Mutations in a nanobody modelled against a high-potential iron-sulfur protein

The starting design is a nanobody (VHH) of 120 residues that rests all three of its complementarity-determining regions (CDRs) against its target, a high-potential iron-sulfur protein from Betaproteobacteria. All structures and binding effects described here are computed, and none has been tested experimentally.

Target sequence: MQTSRRQFMIVAASLASSAALLSKESQAAEMLSESDPTAQTLGYKENATKVDKAKFPKYQAGEACDNCSLYQGKAGAANGPCPIYAGKLVAAKGWCNAYVKKA

Starting design: QVQLQESGGGLVQPGGSLRLSCTASESISSLRVIGWYRQISGKERELVARIIIIPDLEDYSDSVKGRFTITRDNTKNTVYLQMNSLKRGDTAVYYCNAVGVRRGRAQSIWGQGTQVTVSS

The two are predicted to dock like this:
Amino acid sequence: MQTSRRQFMIVAASLASSAALLSKESQAAEMLSESDPTAQTLGYKENATKVDKAKFPKYQAGEACDNCSLYQGKAGAANGPCPIYAGKLVAAKGWCNAYVKKA
Amino acid sequence: QVQLQESGGGLVQPGGSLRLSCTASESISSLRVIGWYRQISGKERELVARIIIIPDLEDYSDSVKGRFTITRDNTKNTVYLQMNSLKRGDTAVYYCNAVGVRRGRAQSIWGQGTQVTVSS
């Protein structure tokens, strides 16, 4: 476990894994907004059933972030990080046009 | 494992231009995100520009919009960063970064970095 103290105004986390990575891990990850310009271009919806199928014909029923190869959220969590959005949190039941089915 | 090789850094006067290259050891079309971060001395790495591969979508930091352009050449497995109107504040080590999917998981890979110095 490695941590470094930064000159940022960061609320110190009391997590047992305190080390150099804590300054980044102690910041709450931002939830992706559907109004985000990249999210709008990719057709991101927090609820996959609301996807505009006419604009994004790739979408198939049953696809969601929680079964996407890019999704980094834990099983059962309501949301999790996605590298498409620079680590912002996406809804587990959401969808976007960057979707890659898990093998 | 994908490896990234940067080139094109160097010394340039303010107002000048450089083009950075990042060549991947595997097809860029198999990646999901590829682009550039930079580390200004004494600061954390920050995003400069990147391409989300499918659909092909460019994403730029505000500090470089209108001056930098990211492009790719799939036949050469190379991503380019054209840097115009360079300022002293652009001095940094520039790193290539890619995200791909291996065994169903996202995997982030970094190059070794190339120095860009803007000085008169």
């Amino acid at each position: 476990m490695q941590t470094s103290r930064r000159q940022f105004m960061i609320v110190a986390a009391s997590l047992a894994s305190s080390a150099a990575l804590l300054s980044k891990e102690s910041q709450a990850a931002e939830m992706l907004s559907e109004s985000d310009p990249t999210a709008q271009t990719l057709g991101y919806k927090e609820n996959a059933t609301k996807v505009d199928k006419a604009k994004f014909p790739k979408y198939q029923a049953g696809e969601a972030c929680d079964n996407c190869s890019l999704y980094q959220g834990k099983a059962g969590a309501a949301n999790g990080p996605c590298p498409i959005y620079a680590g912002k949190l996406v809804a587990a039941k959401g969808w976007c046009n960057a979707y890659v089915k898990k093998a | 494992q994908v490896q990234l090789q940067e080139s094109g850094g160097g010394l340039v006067q303010p107002g000048g231009s450089l083009r950075l290259s990042c060549t991947a050891s595997e097809s860029i079309s198999s990646l999901r995100v590829i682009g550039w971060y930079r580390q200004i001395s004494g600061k954390e790495r920050e995003l400069v520009a990147r391409i989300i591969i499918i659909p092909d979508l460019e994403d730029y930091s505000d500090s470089v919009k209108g001056r930098f352009t990211i492009t790719r050449d799939n036949t050469k497995n190379t991503v380019y960063l054209q840097m115009n109107s360079l300022k002293r504040g652009d001095t940094a080590v520039y790193y290539c970064n890619a995200v791909g999917v291996r065994r169903g998981r996202a995997q982030s890979i970094w190059g070794q970095g190339t120095q860009v110095t803007v000085s008169s």

Residues are numbered sequentially along each chain, not by an antibody scheme. The binder sits mainly on target loops. In CDR1, Arg32 lies against target Leu70 and Val33 against target Ile84. In CDR2, Arg50 hydrogen-bonds to the backbone of target Pro83 and Ile84 and touches Ala86, while binder Ile52 meets target Ile84. Binder Pro55 and Leu57 reach a target helix at Leu42 and Thr41, respectively. In CDR3, Val99 contacts target Pro83, Val101 target Ser69 and Leu70, and Ala106 target Leu70. Each variant is made from the best binder so far, the incumbent, and compared with it.

1. Computationally, mutating leucine 57 to proline in CDR2 gives a binder that binds less favorably than the incumbent. Leu57 rests against target Thr41, whereas the variant cannot be placed reliably on the target. Proline may lack the reach to cover the helix, or may distort the binder's backbone here.

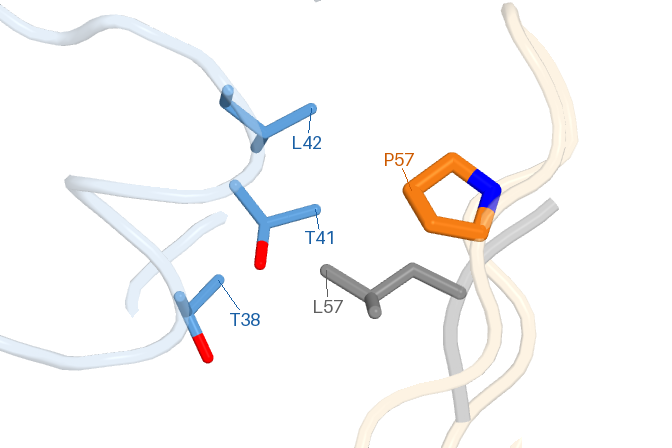
Leucine 57 to proline, with the old side chain in gray, the new one in orange, and target Thr38, Thr41 and Leu42 in blue. These views use one predicted model apiece and draw its polar contacts as dashes; a bond that most other predictions lack is treated as absent in the text.

2. With glutamate 58 changed to proline in CDR2, predicted affinity improves over the incumbent, and the mutation is carried forward. Neither residue makes a persistent contact with the target, so contacts do not explain the gain. Proline restricts backbone rotation and might steady the neighboring residues that do bind.

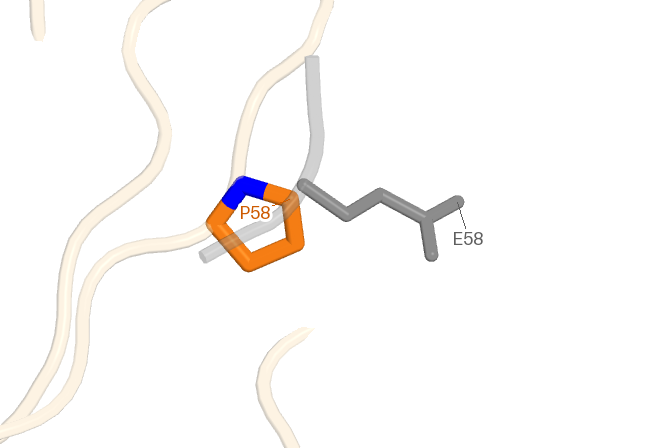
Glutamate 58 to proline, with no target residue near enough to be drawn.

3. The modelled outcome of valine 101 to tryptophan, in CDR3, is a large loss of target engagement. Val101 fits against target Ser69 and Leu70, but with tryptophan no dependable binding arrangement emerges. The indole ring is probably too bulky for the space valine occupies.

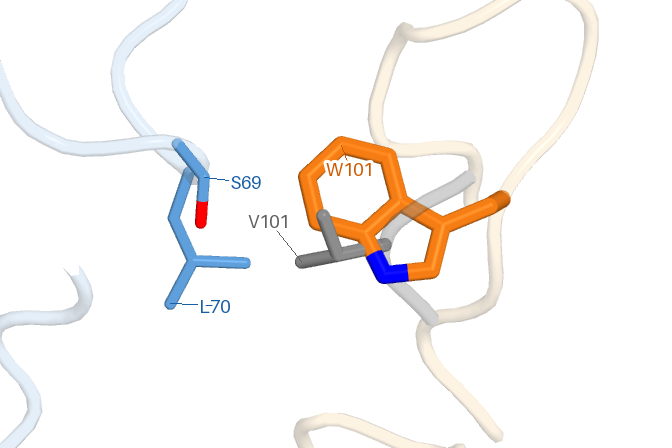
Valine 101 to tryptophan, beside target Ser69 and Leu70.

4. For arginine 50 to lysine in CDR2, predicted affinity appears about the same as that of the incumbent, which is kept. The hydrogen bonds to the backbone of target Pro83 and Ile84 disappear, and lysine only grazes target Ile84, Tyr85 and Ala86. Those bonds thus seem dispensable, at least when a long, positively charged side chain remains.

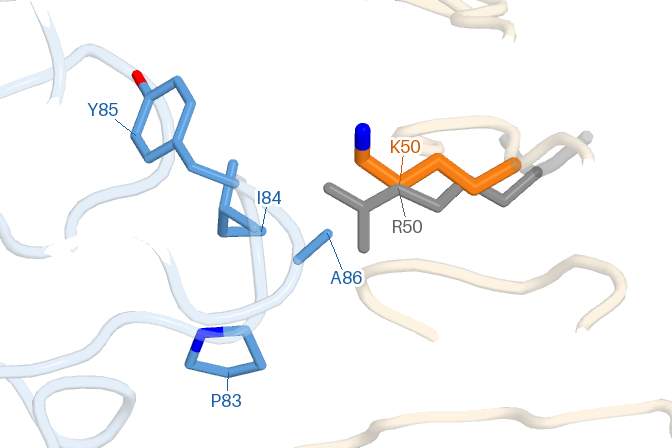
Arginine 50 to lysine, with target Pro83, Ile84, Tyr85 and Ala86.

5. The binder carrying isoleucine 54 to methionine in CDR2 is computed to bind comparably to the incumbent and is not adopted. Ile54 only brushes target Lys58 and Ala98, and methionine has no lasting contact, so there is probably little to lose. Binder Arg32 gains a hydrogen bond to the backbone of target Ala98, without evident net benefit.

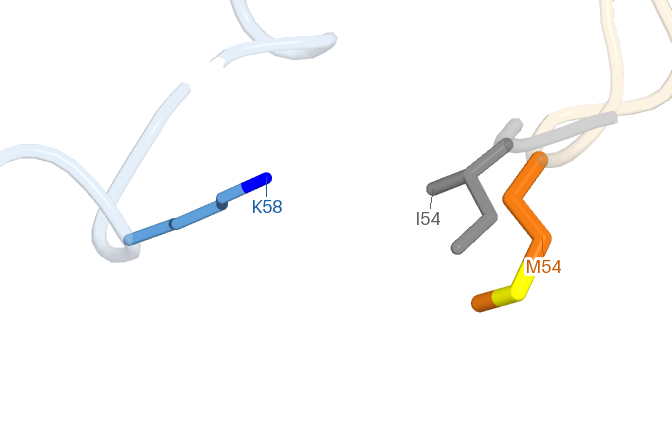
Isoleucine 54 to methionine, shown with target Lys58.

6. On mutation of leucine 57 to methionine, predicted affinity diminishes relative to the incumbent. Leucine now lies against target Thr41 and Leu42, whereas methionine lies against Thr38 and Thr41. Giving up the hydrophobic Leu42 contact and having to order a more flexible side chain may both carry a cost.

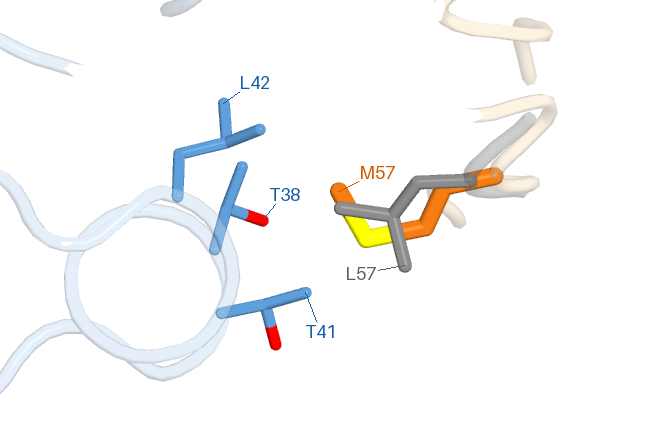
Leucine 57 to methionine, beside target Thr38, Thr41 and Leu42.

7. The computed result of valine 101 to alanine is a loss of engagement. Alanine contacts target Val100 in place of Ser69 and Leu70, and the binder shifts on the target. Binder Pro55 gains contact with target Thr41, and binder Gly104 forms a main-chain hydrogen bond with target Ala103. These apparently do not make up for the packing that valine's extra carbons supply.

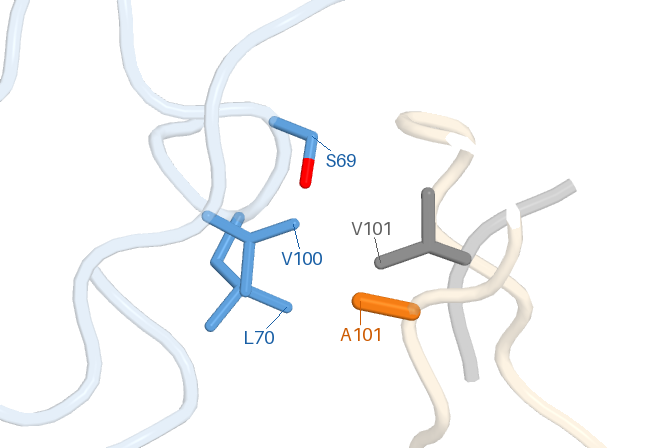
Valine 101 to alanine, with target Ser69, Leu70 and Val100.

8. For arginine 32 to leucine in CDR1, predicted affinity is far lower than the incumbent's. Arg32 lies along target Leu70 and Val100, and the variant has no well-defined placement. Although both target residues are hydrophobic, a purely aliphatic partner seems insufficient, suggesting that arginine's shape or polar end matters.

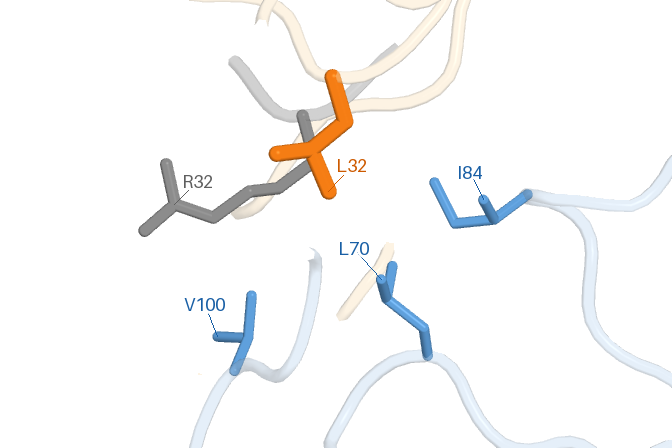
Arginine 32 to leucine, with target Leu70, Ile84 and Val100.

9. In the model, the binder carrying valine 101 to asparagine binds less well than the incumbent. Asparagine forms a hydrogen bond to target Ser69 but gives up valine's close fit against Ser69 and Leu70. The new bond probably does not repay the lost nonpolar contact and the cost of removing water from an amide.

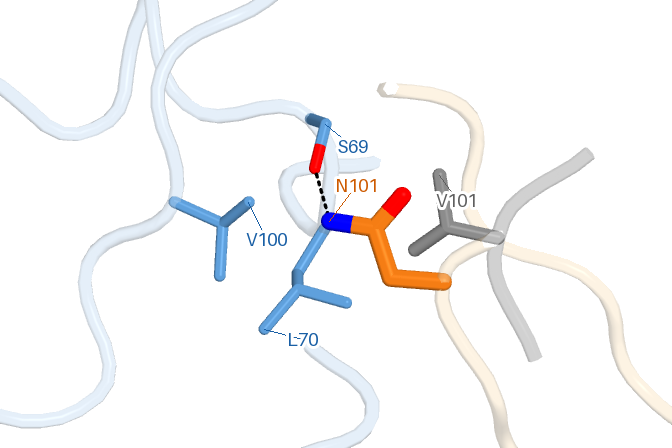
Valine 101 to asparagine, near target Ser69, Leu70 and Val100.

10. With arginine 32 changed to aspartate, expected affinity falls far below the incumbent's. Where arginine covers target Leu70 and Val100, aspartate yields no trustworthy complex. A short, negatively charged side chain is plausibly a poor partner for this nonpolar surface, though the leucine result suggests that negative charge is not the whole explanation.

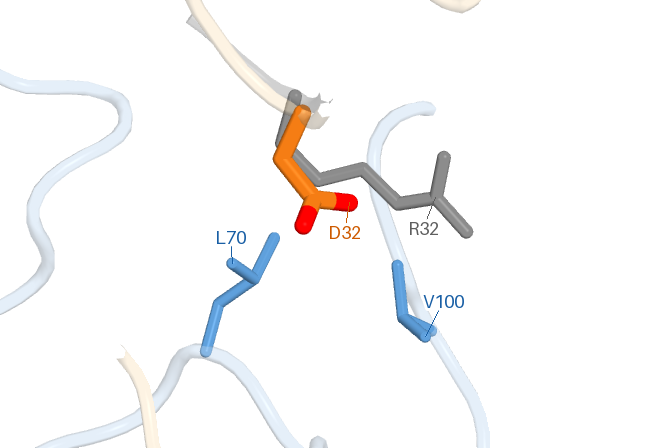
Arginine 32 to aspartate, beside target Leu70 and Val100.

11. The predicted outcome of isoleucine 54 to tyrosine is essentially no change in engagement, and the incumbent stands. Glancing contacts with target Lys58 and Ala98 give way to equally light ones with Leu42 and Asn97. In this incumbent, the position seems to lie at the rim of the interface, where a ring fits but adds little.

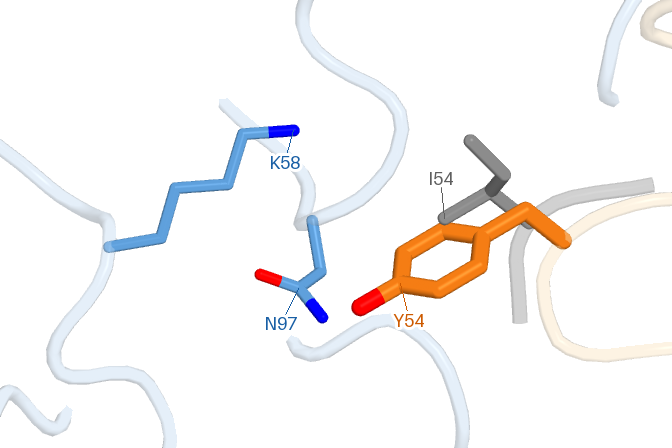
Isoleucine 54 to tyrosine, with target Lys58 and Asn97.

12. For alanine 106 to methionine in CDR3, modelled affinity is higher than the incumbent's, and the mutation is kept alongside Pro58. Alanine touches target Leu70 and makes a main-chain hydrogen bond with target Ser69. Methionine loses that bond but lies against both Leu70 and Gln72 of the target. Its longer, largely nonpolar side chain probably helps by covering more of this loop.

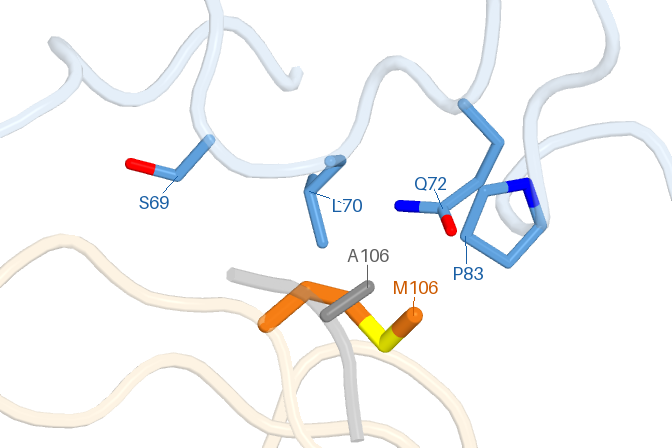
Alanine 106 to methionine, with target Ser69, Leu70, Gln72 and Pro83.

13. The binder carrying valine 99 to threonine in CDR3 is computed to bind less favorably than the incumbent. Both residues contact target Pro83, but binder Val33 loses its contact with target Ile84, while binder Gly104 gains a main-chain hydrogen bond with target Ala103. Since threonine is close to valine in shape, its hydroxyl may be what unsettles this hydrophobic patch.

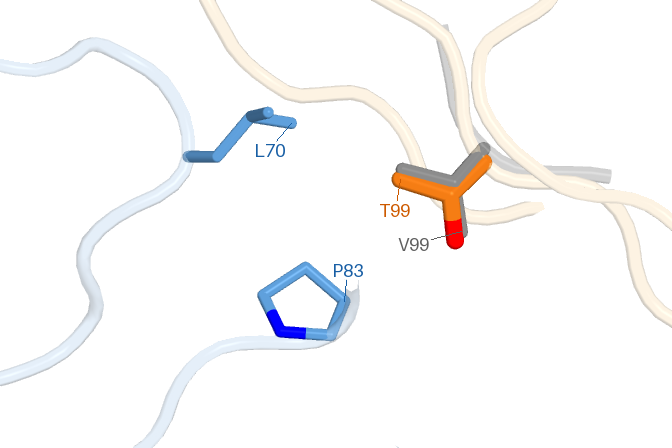
Valine 99 to threonine, near target Leu70 and Pro83.

14. On mutation of isoleucine 52 to phenylalanine in CDR2, predicted affinity drops sharply from the incumbent's. Ile52 sits against target Ile84, and the variant cannot be positioned with any certainty. A rigid aromatic ring likely crowds a spot where the aliphatic side chains already fit closely.

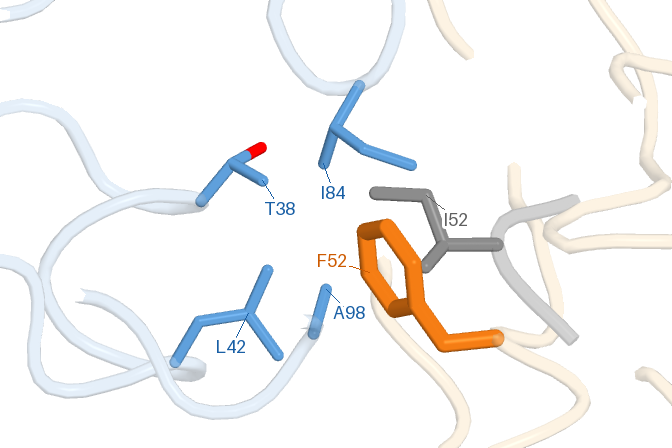
Isoleucine 52 to phenylalanine, with target Thr38, Leu42, Ile84 and Ala98.

15. The modelled result of arginine 32 to histidine is no appreciable change in engagement, so arginine stays. Histidine preserves the contact with target Leu70. Both residues offer a flat, nitrogen-containing group able to donate hydrogen bonds, which leucine and aspartate lack, and this may matter more than length or a full positive charge.

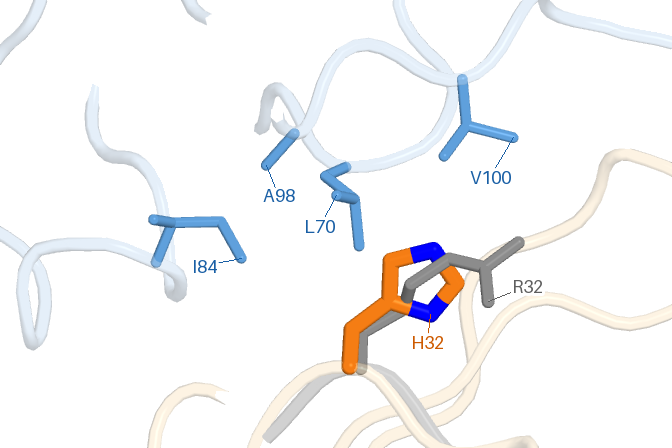
Arginine 32 to histidine, with target Leu70, Ile84, Ala98 and Val100.

16. For proline 55 to lysine in CDR2, predicted affinity exceeds the incumbent's, and the mutation joins Pro58 and Met106. The residue's contact moves along the target helix from Leu42 to Thr41. Binder Ile54 now settles against target Asn97, and binder Gly104 gains a main-chain hydrogen bond with target Ala103. No salt bridge appears, so the benefit may come from how the loop sits once proline is replaced.

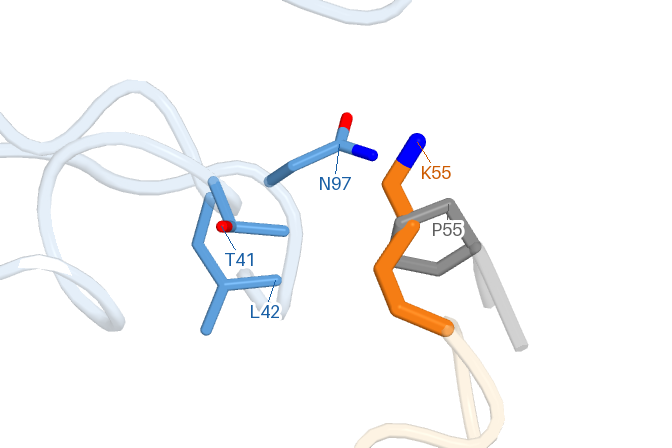
Proline 55 to lysine, near target Thr41, Leu42 and Asn97.

17. Computationally, the binder carrying isoleucine 54 to valine binds far less favorably than the incumbent. Ile54 now contacts target Asn97, and with the shorter valine no reliable complex is found. Methionine and tyrosine are tolerated in an earlier incumbent, so the position may need a minimum size or may matter more alongside Lys55. The contacts alone hardly explain so large an effect.

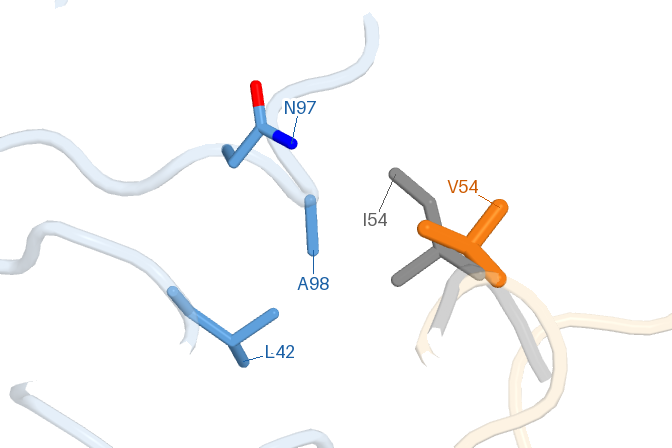
Isoleucine 54 to valine, with the variant overlaid on the earlier design's pose and target Leu42, Asn97 and Ala98 drawn.

18. With lysine 55 changed to alanine, predicted affinity is roughly retained, and the incumbent keeps its lysine. The firm contact with target Thr41 becomes a faint one with Thr41 and Leu42, while binder Ile54 trades target Asn97 for Ala98. Lysine's charge and length therefore appear unnecessary, consistent with a benefit from replacing proline.

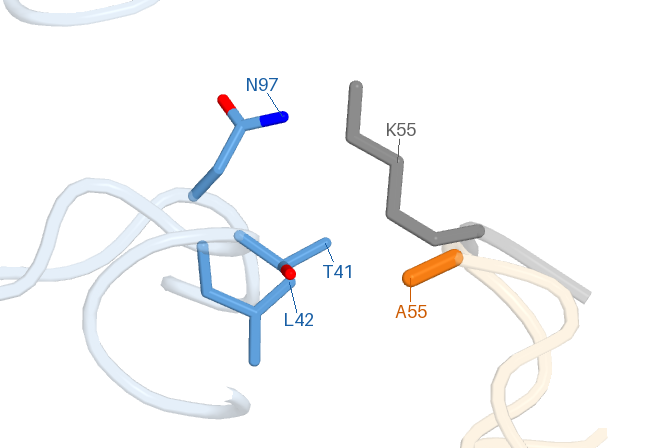
Lysine 55 to alanine, with target Thr41, Leu42 and Asn97.

19. The computed outcome of lysine 55 to serine is a loss of engagement relative to the incumbent. Serine only skims target Thr41, the binder changes position, and its Ile54 leaves target Asn97 without gaining another partner. Given the alanine result, small size is an unlikely cause; a hydroxyl close to the backbone may favor a different loop shape.

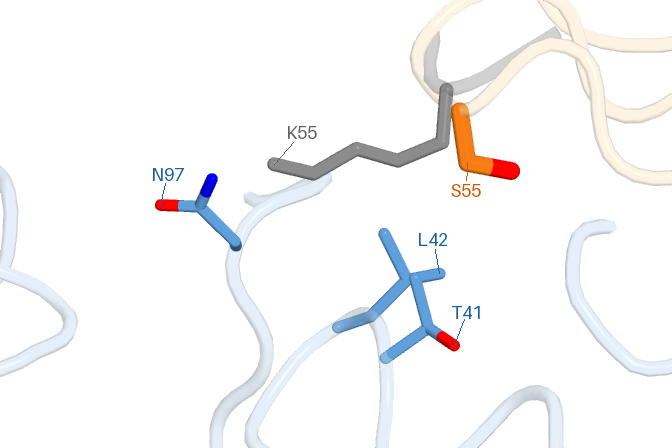
Lysine 55 to serine, shown with target Thr41, Leu42 and Asn97.

The best design overall is variant 16, which combines glutamate 58 to proline, alanine 106 to methionine and proline 55 to lysine. It is predicted to bind far better than the starting design, and its interface is modelled with confidence.

Final design: QVQLQESGGGLVQPGGSLRLSCTASESISSLRVIGWYRQISGKERELVARIIIIKDLPDYSDSVKGRFTITRDNTKNTVYLQMNSLKRGDTAVYYCNAVGVRRGRMQSIWGQGTQVTVSS

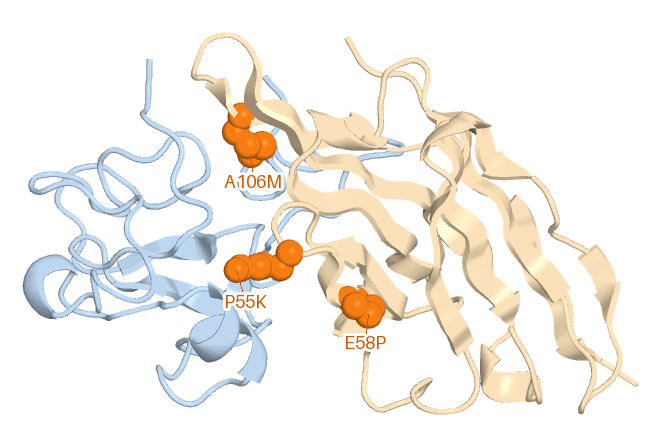
The whole final complex, with the target in pale blue, the binder in pale orange and the side chains that differ from the start as orange spheres.

Against this target, the predictions favor closely sized nonpolar side chains over the loop residues Leu70, Pro83 and Ile84. On the binder, valine is preferred to tryptophan, alanine or asparagine at 101, valine to threonine at 99, and isoleucine to phenylalanine at 52, with the unvaried Val33 also covering target Ile84. Binder position 106 has room for more, and methionine there extends to target Gln72. Binder position 32 favors arginine or histidine against target Leu70, and position 50 accepts arginine or lysine.

Near the target helix, the predictions favor leucine at binder position 57, lysine or alanine over proline or serine at 55, and isoleucine at 54 when Lys55 is present. Proline is favored at binder position 58, which has no stable contact, but disfavored at 57. The changes they weigh against most heavily are aromatic bulk at binder positions 52 and 101, leucine or aspartate at 32, and shortening Ile54 to valine in the final design.